A helical minibinder against a streptococcal arginine repressor

The arginine repressor of Streptococcus is a DNA-binding protein that regulates arginine metabolism. The site considered here spanned its helices, strands and loops, and was faced by a two-helix binder of 64 residues.

Target sequence: MMKKKERLEVIKELVTTEAIESQQELLDLLDERGMHLTQATISRDMNEIGIIKVPSGSGHYIYGFSKEVEMPAKPDVVKKKPSPILTVSQPIFGEVFFLSVDVIPGNSRVLKTRLKNRFTSDLLGIIADDDSLLVLVREEKVAEQVQKTLTEWMFMES

Starting binder: MTEEEREAIRRDYERKFNRAERAANKLLRQMHAEGRPEAEIMAVLDRMNEMLAYLLAEYEEALQ

Predicted complex (target, then binder):
């Protein structure tokens, strides 16, 4: 069990000595050192010590510290309104399966949350309007499991 | 909040973060390979850093 201070020092060392392009790469390096952390944990650690993406001088953009020492790590001095687009996936190729679900108006958001909690790793996405859902999945078996679960919720208890 | 709900929130954050990070890394490499102006590339980098920080803040708010 490593103390937070020791963990932060290892993270600092890795980002200054390794060219790290993703948090998963940092997690992998930490695993090699016997540190088994969640990505959310290292995200907090990196934010606390001011690690951001910076140019490496080779067309790669890696995690590091700003070279402008007098500028603070931008902890959002300006509360900029972010882009309305938060993320976009890579293109998805191949078969995609989906289910259409009719919902009593006003209940789609709650149902969407419930489905995400139950199937977090198995869903490509859920599109919801006020009275319907479209549940997108990668595998036919997962689609069958989602359909079975929704049917159970429909007739047994919510 | 149950532990199951907390875990779902964490995994949702990690999925969004990884999607945003991968998309930005790909765009930045493409812009560099195309010889795009450095000011444009740096603007994208700044926006990427802002978006990643926003995702973390949203995640921490969801845990409260």
């Amino acid at each position: 069990m490593m103390k937070k201070k020791e963990r932060l020092e290892v993270i600092k060392e890795l980002v200054t000595t390794e060219a790290i392009e993703s948090q998963q790469e940092l997690l992998d390096l930490l695993d090699e050192r016997g540190m088994h952390l969640t990505q959310a944990t290292i995200s907090r650690d990196m934010n606390e010590i001011g690690i951001i993406k910076v140019p490496s001088g080779s067309g790669h953009y890696i995690y590091g510290f700003s070279k402008e020492v007098e500028m603070p790590a931008k902890p959002d001095v300006v509360k900029k309104k972010p882009s309305p687009i938060l993320t976009v996936s890579q293109p998805i190729f191949g078969e995609v399966f989906f289910l259409s679900v009719d919902v009593i108006p006003g209940n789609s958001r709650v149902l969407k949350t419930r489905l995400k909690n139950r199937f977090t790793s198995d869903l490509l996405g859920i599109i919801a309007d006020d009275d319907s859902l479209l549940v997108l999945v990668r595998e036919e078996k997962v689609a069958e499991q989602v359909q079975k679960t929704l049917t159970e919720w429909m007739f047994m208890e919510s | 909040m149950t532990e199951e709900e907390r875990e779902a929130i964490r995994r949702d954050y990690e999925r969004k973060f990884n999607r945003a990070e991968r998309a930005a890394n790909k765009l930045l490499r493409q812009m560099h390979a195309e010889g795009r102006p450095e000011a444009e590339i740096m603007a994208v980098l700044d926006r990427m850093n802002e978006m990643l920080a926003y995702l973390l803040a949203e995640y921490e708010e969801a845990l409260q």

All structures and outcomes were computed rather than measured, with effects on binding predicted by scoring modelled interfaces. Each variant was built on the current lead, initially the starting binder, and compared with it. Swapped residues always belong to the binder, and their partners to the target.

The first variant was D12S+N25W. D12 only grazed target K116, whereas N25 hydrogen-bonded to target K53 and the backbone of target E21. The pair was far inferior by the score, and no reliable binding pose emerged. Tryptophan probably could not reproduce the small amide's bonds, although the swaps were not separated.

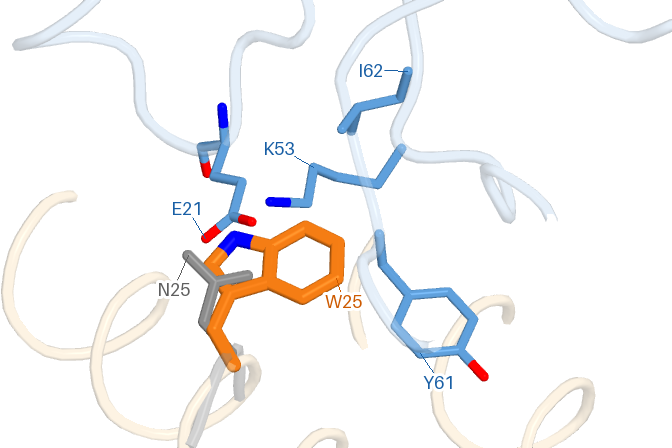
N25W overlaid on the earlier pose near target E21, K53 and Y61, with the old side chain gray, the new one orange and target residues blue. The close-ups each come from a single predicted structure, whose polar contacts are dashed; the discussion ignores those that don't recur across predictions.

In H32E+M48Q, the histidine had rested on target G59 and the methionine on target K53. Superior by the score, this variant became the current lead. E32 kept the G59 contact and added packing and a hydrogen bond with target Y61, while Q48 only brushed K53. The new bond may have helped, but contacts also shifted elsewhere, toward target L86.

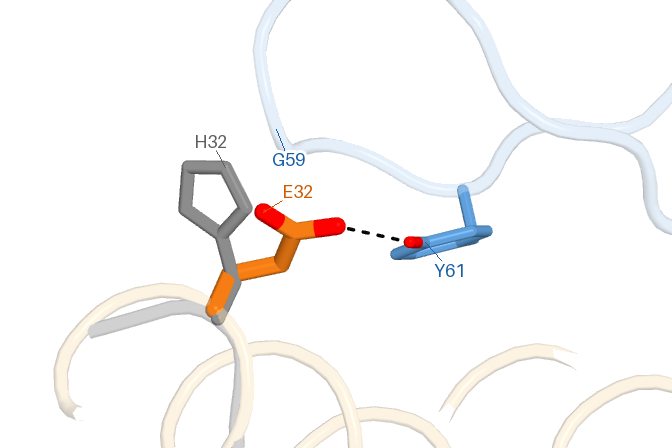
H32E beside target G59 and Y61, with the old binder overlaid on the new pose.

L56K replaced a second-helix leucine lying against target S43, R44 and N47. The score ranked it far inferior, and the model could not place the binder with confidence. Although these neighbors are polar, they seemed to need a nonpolar partner, and lysine would also bring positive charge close to R44.

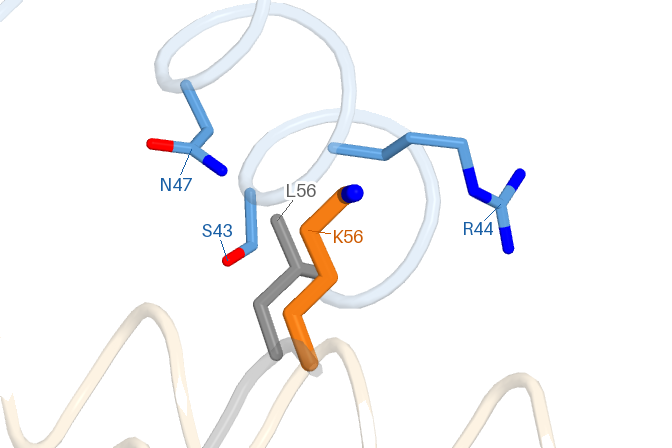
L56K with target S43, R44 and N47.

L27A+N49D altered a leucine touching target T87 and an asparagine that lay against target K53 and bonded to its backbone. The result was far inferior by the score, with no dependable pose. Alanine offers less packing surface and aspartate lacks the amide's hydrogen-bond donor, so either might have been responsible.

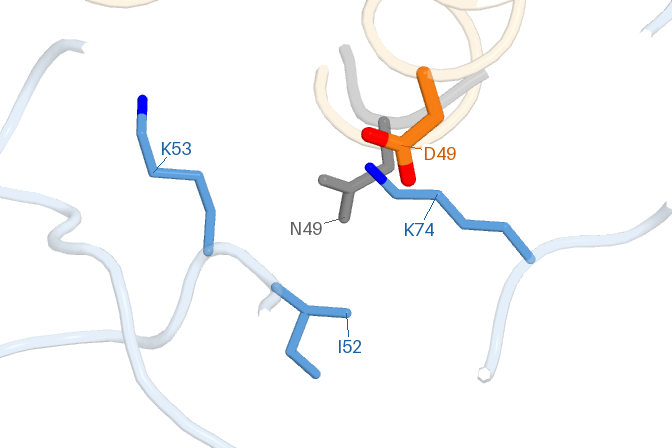
N49D near target I52, K53 and K74.

E50A+M51Y changed a glutamate with no stable partner and a methionine on target P82. It proved inferior by the score. A50 reached P82 and Y51 spread across target K81, P82 and P84, but binder R47 lost a bond to the target S83 backbone. The ring may have gained its contacts by displacing neighboring ones.

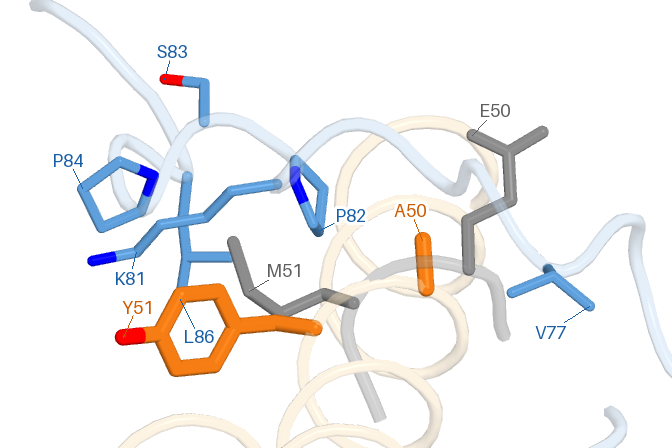
M51Y and E50A near target K81, P82, S83 and P84.

Y54W enlarged an aromatic residue lying along target K80, K81 and P82. The score judged this single swap superior, and it was carried forward. W54 touched K81 and P82 but no longer K80. The contacts alone did not explain the gain, though a broader ring may cover proline and the lysine's carbon chain better.

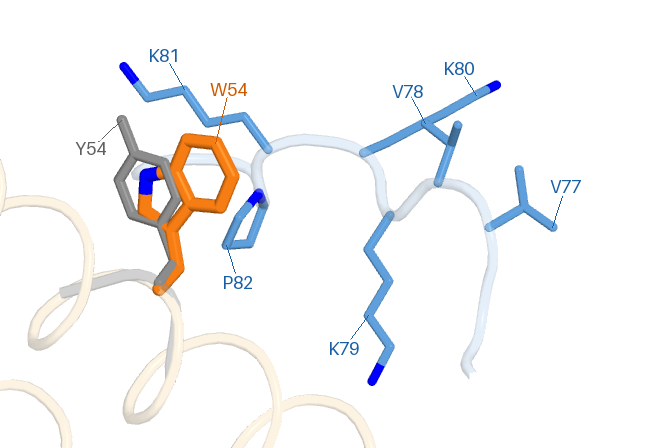
Y54W beside target K80, K81 and P82.

E21M+N25E changed adjacent turns of the first helix. Binder E21 had touched target S22 and bonded to target Y63 and the Q23 backbone, while N25 held target K53 and the target E21 backbone. This variant was far inferior by the score and yielded no trustworthy pose. Methionine cannot match a carboxylate's hydrogen bonds, and E25 may have been repelled by target E21.

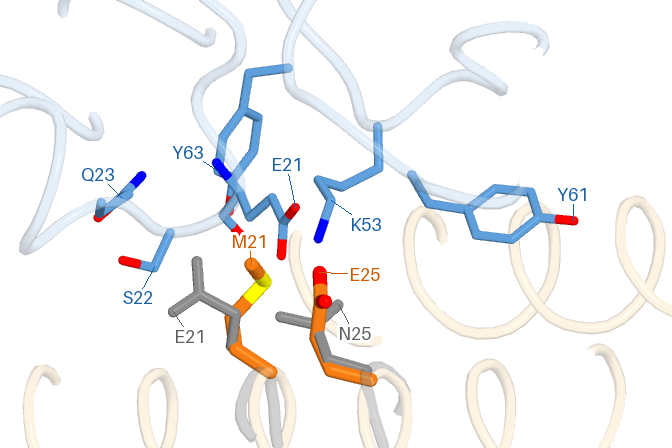
E21M and N25E overlaid on the earlier pose near target E21, S22, Q23, K53 and Y63.

A33K+E40A+M51Y combined two positions lacking steady contacts with the methionine, by then on target P82 and L86. By the score it was far inferior, and its pose was uncertain. Tyrosine at 51 again fell under suspicion, but the other swaps could have affected the binder's own fold.

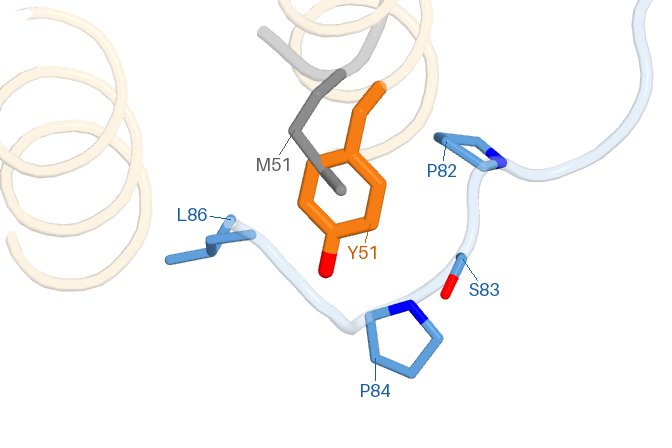
M51Y overlaid on the earlier pose near target P82, P84 and L86.

L28M exchanged a leucine that leaned on target Y61. The score was essentially unchanged, and the lead stayed. Methionine also packed against Y61, suggesting that the ring accepted either medium-sized nonpolar chain.

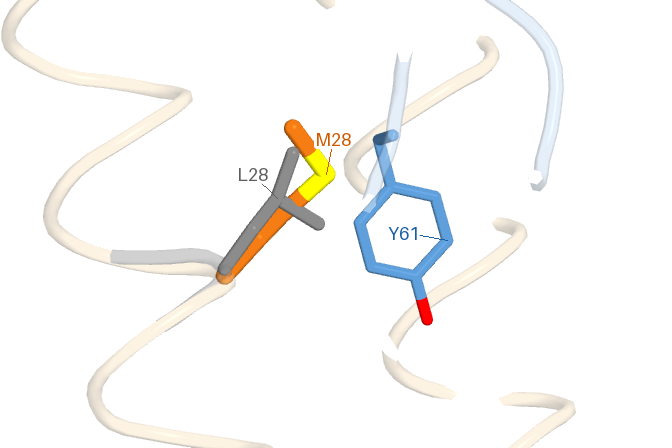
L28M against target Y61, with the old binder overlaid on the new pose.

In R10E+A24Y+D46R, only R10 had steady partners, target T38 and A40. The combination was superior by the score and became the current lead. E10 hydrogen-bonded to T38 while keeping A40, Y24 packed on target L86, and R46 found no stable partner. Binder N49 and A53 also met target P72. Both the new bond and the aromatic contact were plausible contributors, but no swap was tested alone.

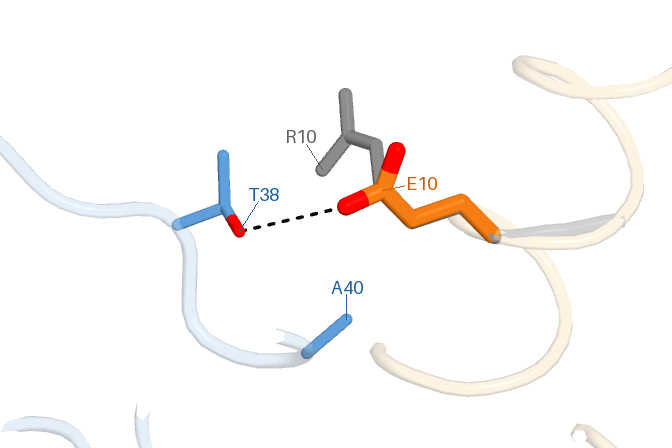
R10E beside target T38 and A40, with the old binder overlaid on the new pose.

Q48K+E50L+L56I involved Q48 on target K53, E50 skimming target P72 and P82, and L56 on target S43, R44 and N47. It came out far inferior by the score. K48 put like charge beside K53, L50 touched target P75, and I56 lost R44. Repulsion and isoleucine's different branching may both have hurt.

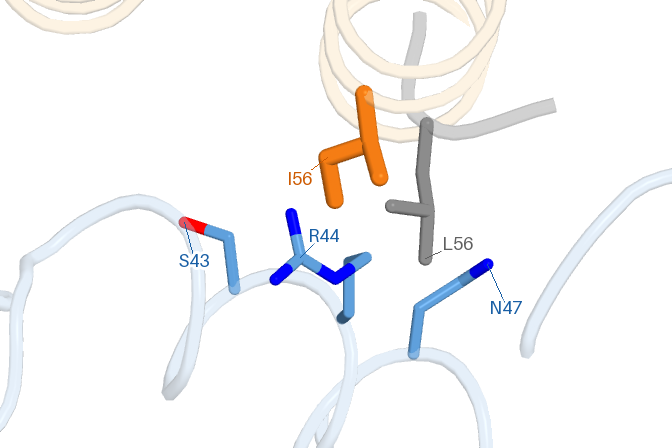
L56I with target S43, R44 and N47.

L28W+L45F+E60Q altered L28 on target Y61, L45 across target K53, V54, P55 and Y61, and E60 in a salt bridge with target R44. The score placed it far below the lead. W28 added target H60, but F45 lost V54 and P55, and Q60 scarcely reached R44. Two large rings around Y61 may have spoiled the fit.

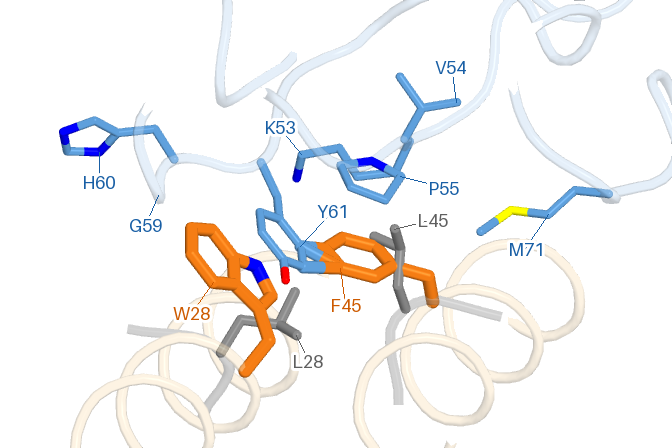
L45F and L28W near target K53, V54, P55, H60 and Y61.

E21Q+N25L returned to the pair bonded to target Y63, K53 and the backbones of target Q23 and E21. This too was far inferior by the score. Q21 kept only the Y63 bond, while L25 packed on target Y61 and formed neither of asparagine's bonds. Nonpolar contact apparently did not compensate for the polar network.

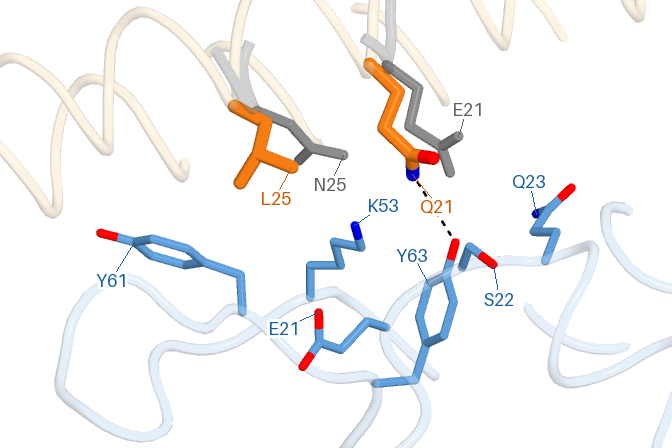
E21Q and N25L near target E21, Q23, K53, Y61 and Y63.

N25E+N49S replaced both asparagines bonded to target K53, N25 also holding the target E21 backbone and N49 touching target P72. The score found it inferior. E25 sat near the like charge of target E21, and S49 only grazed target I52 and P72. Losing both bonds to K53 was a likely cause.

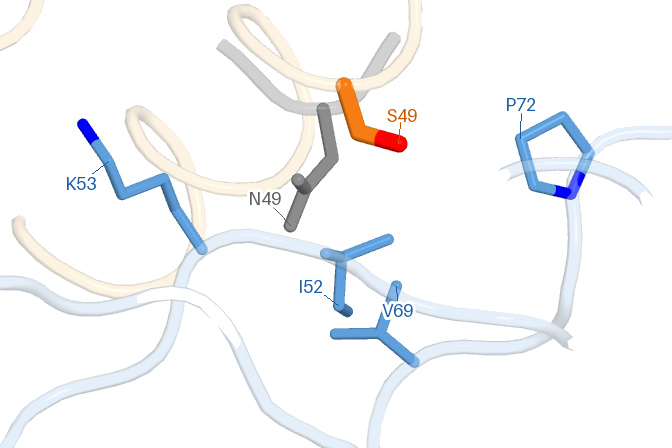
N49S near target I52, K53 and P72.

L27Q+E50K changed a leucine on target L86 and T87 and the glutamate skimming target P72 and P82. It was about level by the score and was not kept. Q27 retained T87, and K50 just reached P72. Binder A20 and A23 moved against L86, perhaps offsetting the lost leucine contact.

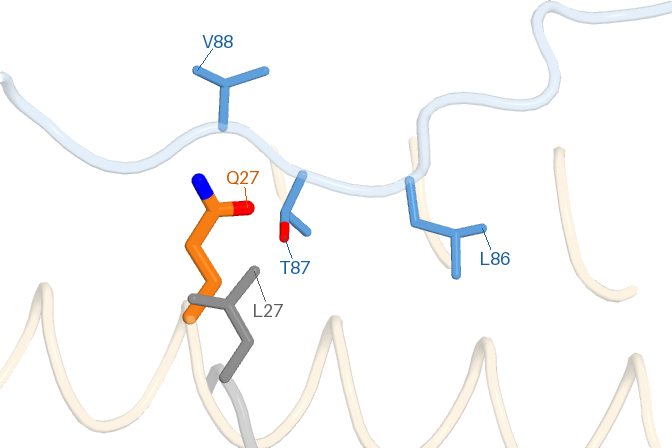
L27Q beside target L86 and T87.

E60K reversed the charge of the residue paired with target R44. The score hardly moved, so E60 remained. K60 made only glancing contact with R44 and target N47, which suggested that the salt bridge added little to predicted binding.

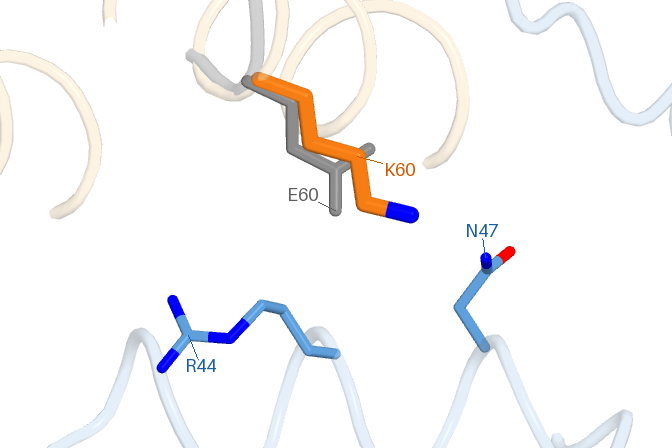
E60K near target R44 and N47.

L28V+E50L+M51K altered L28 on target Y61, the loosely engaged E50, and M51 on target K81 and P82. This set was inferior by the score. V28 still met Y61, L50 barely reached target P72, and K51 kept only P82. Binder E32 and L45 also lost some packing. A shorter chain at 28 or positive charge near K81 could have accounted for the decline.

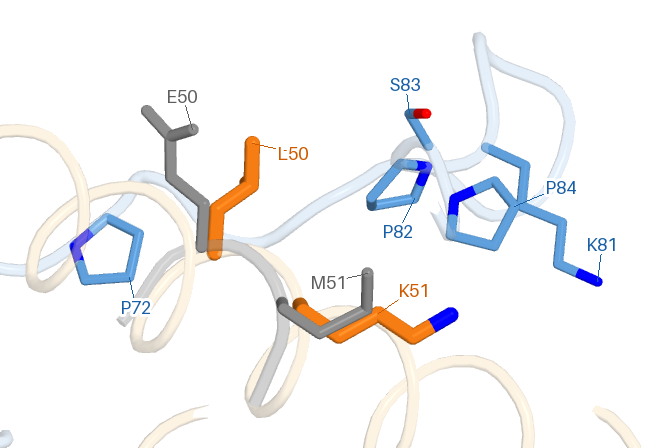
M51K and E50L near target P72, K81 and P82.

E32R+E50A replaced the glutamate that touched target G59 and bonded to target Y61, along with E50 near target P72 and P82. The two designs were comparable by the score, and the lead stayed. R32 gave up Y61 but bonded to the G59 backbone, while A50 remained peripheral. One hydrogen bond may have substituted for another.

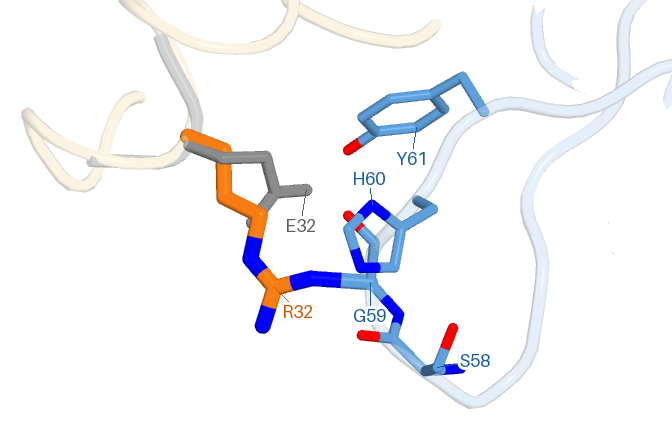
E32R near target G59 and Y61.

The best design overall carried R10E+A24Y+H32E+D46R+M48Q+Y54W. It was far superior to the start by the score, and its interface was predicted with confidence.

Final binder: MTEEEREAIERDYERKFNRAERAYNKLLRQMEAEGRPEAEIMAVLRRQNEMLAWLLAEYEEALQ

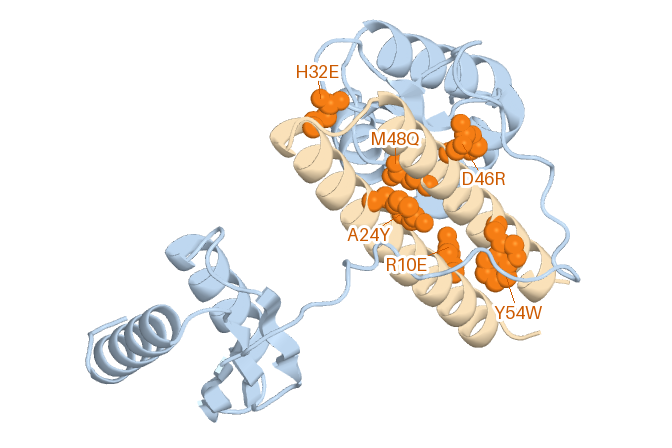
The final complex, with the target pale blue, the binder pale orange and side chains differing from the start shown as orange spheres.

The predictions favored a precise polar center: binder E21 bonded to target Y63 and the Q23 backbone, N25 to target K53 and the target E21 backbone, and N49 to the K53 backbone. Every variant altering these positions fared worse, though always with more than one swap. Around them, the favored residues were leucine at 56 against target S43, R44 and N47, leucine at 45 and leucine or methionine at 28 against target Y61, and methionine at 51 and tryptophan at 54 over target K81 and P82.

Glutamate at 10, tyrosine at 24, a hydrogen-bonding residue at 32 and glutamine at 48 were favored only as parts of combinations, while positions 50 and 60 appeared tolerant. The predictions argued most directly against lysine at 56 and, less cleanly, against lysine at 48 or 51, glutamate at 25, and large rings at 25, 28, 45 or 51.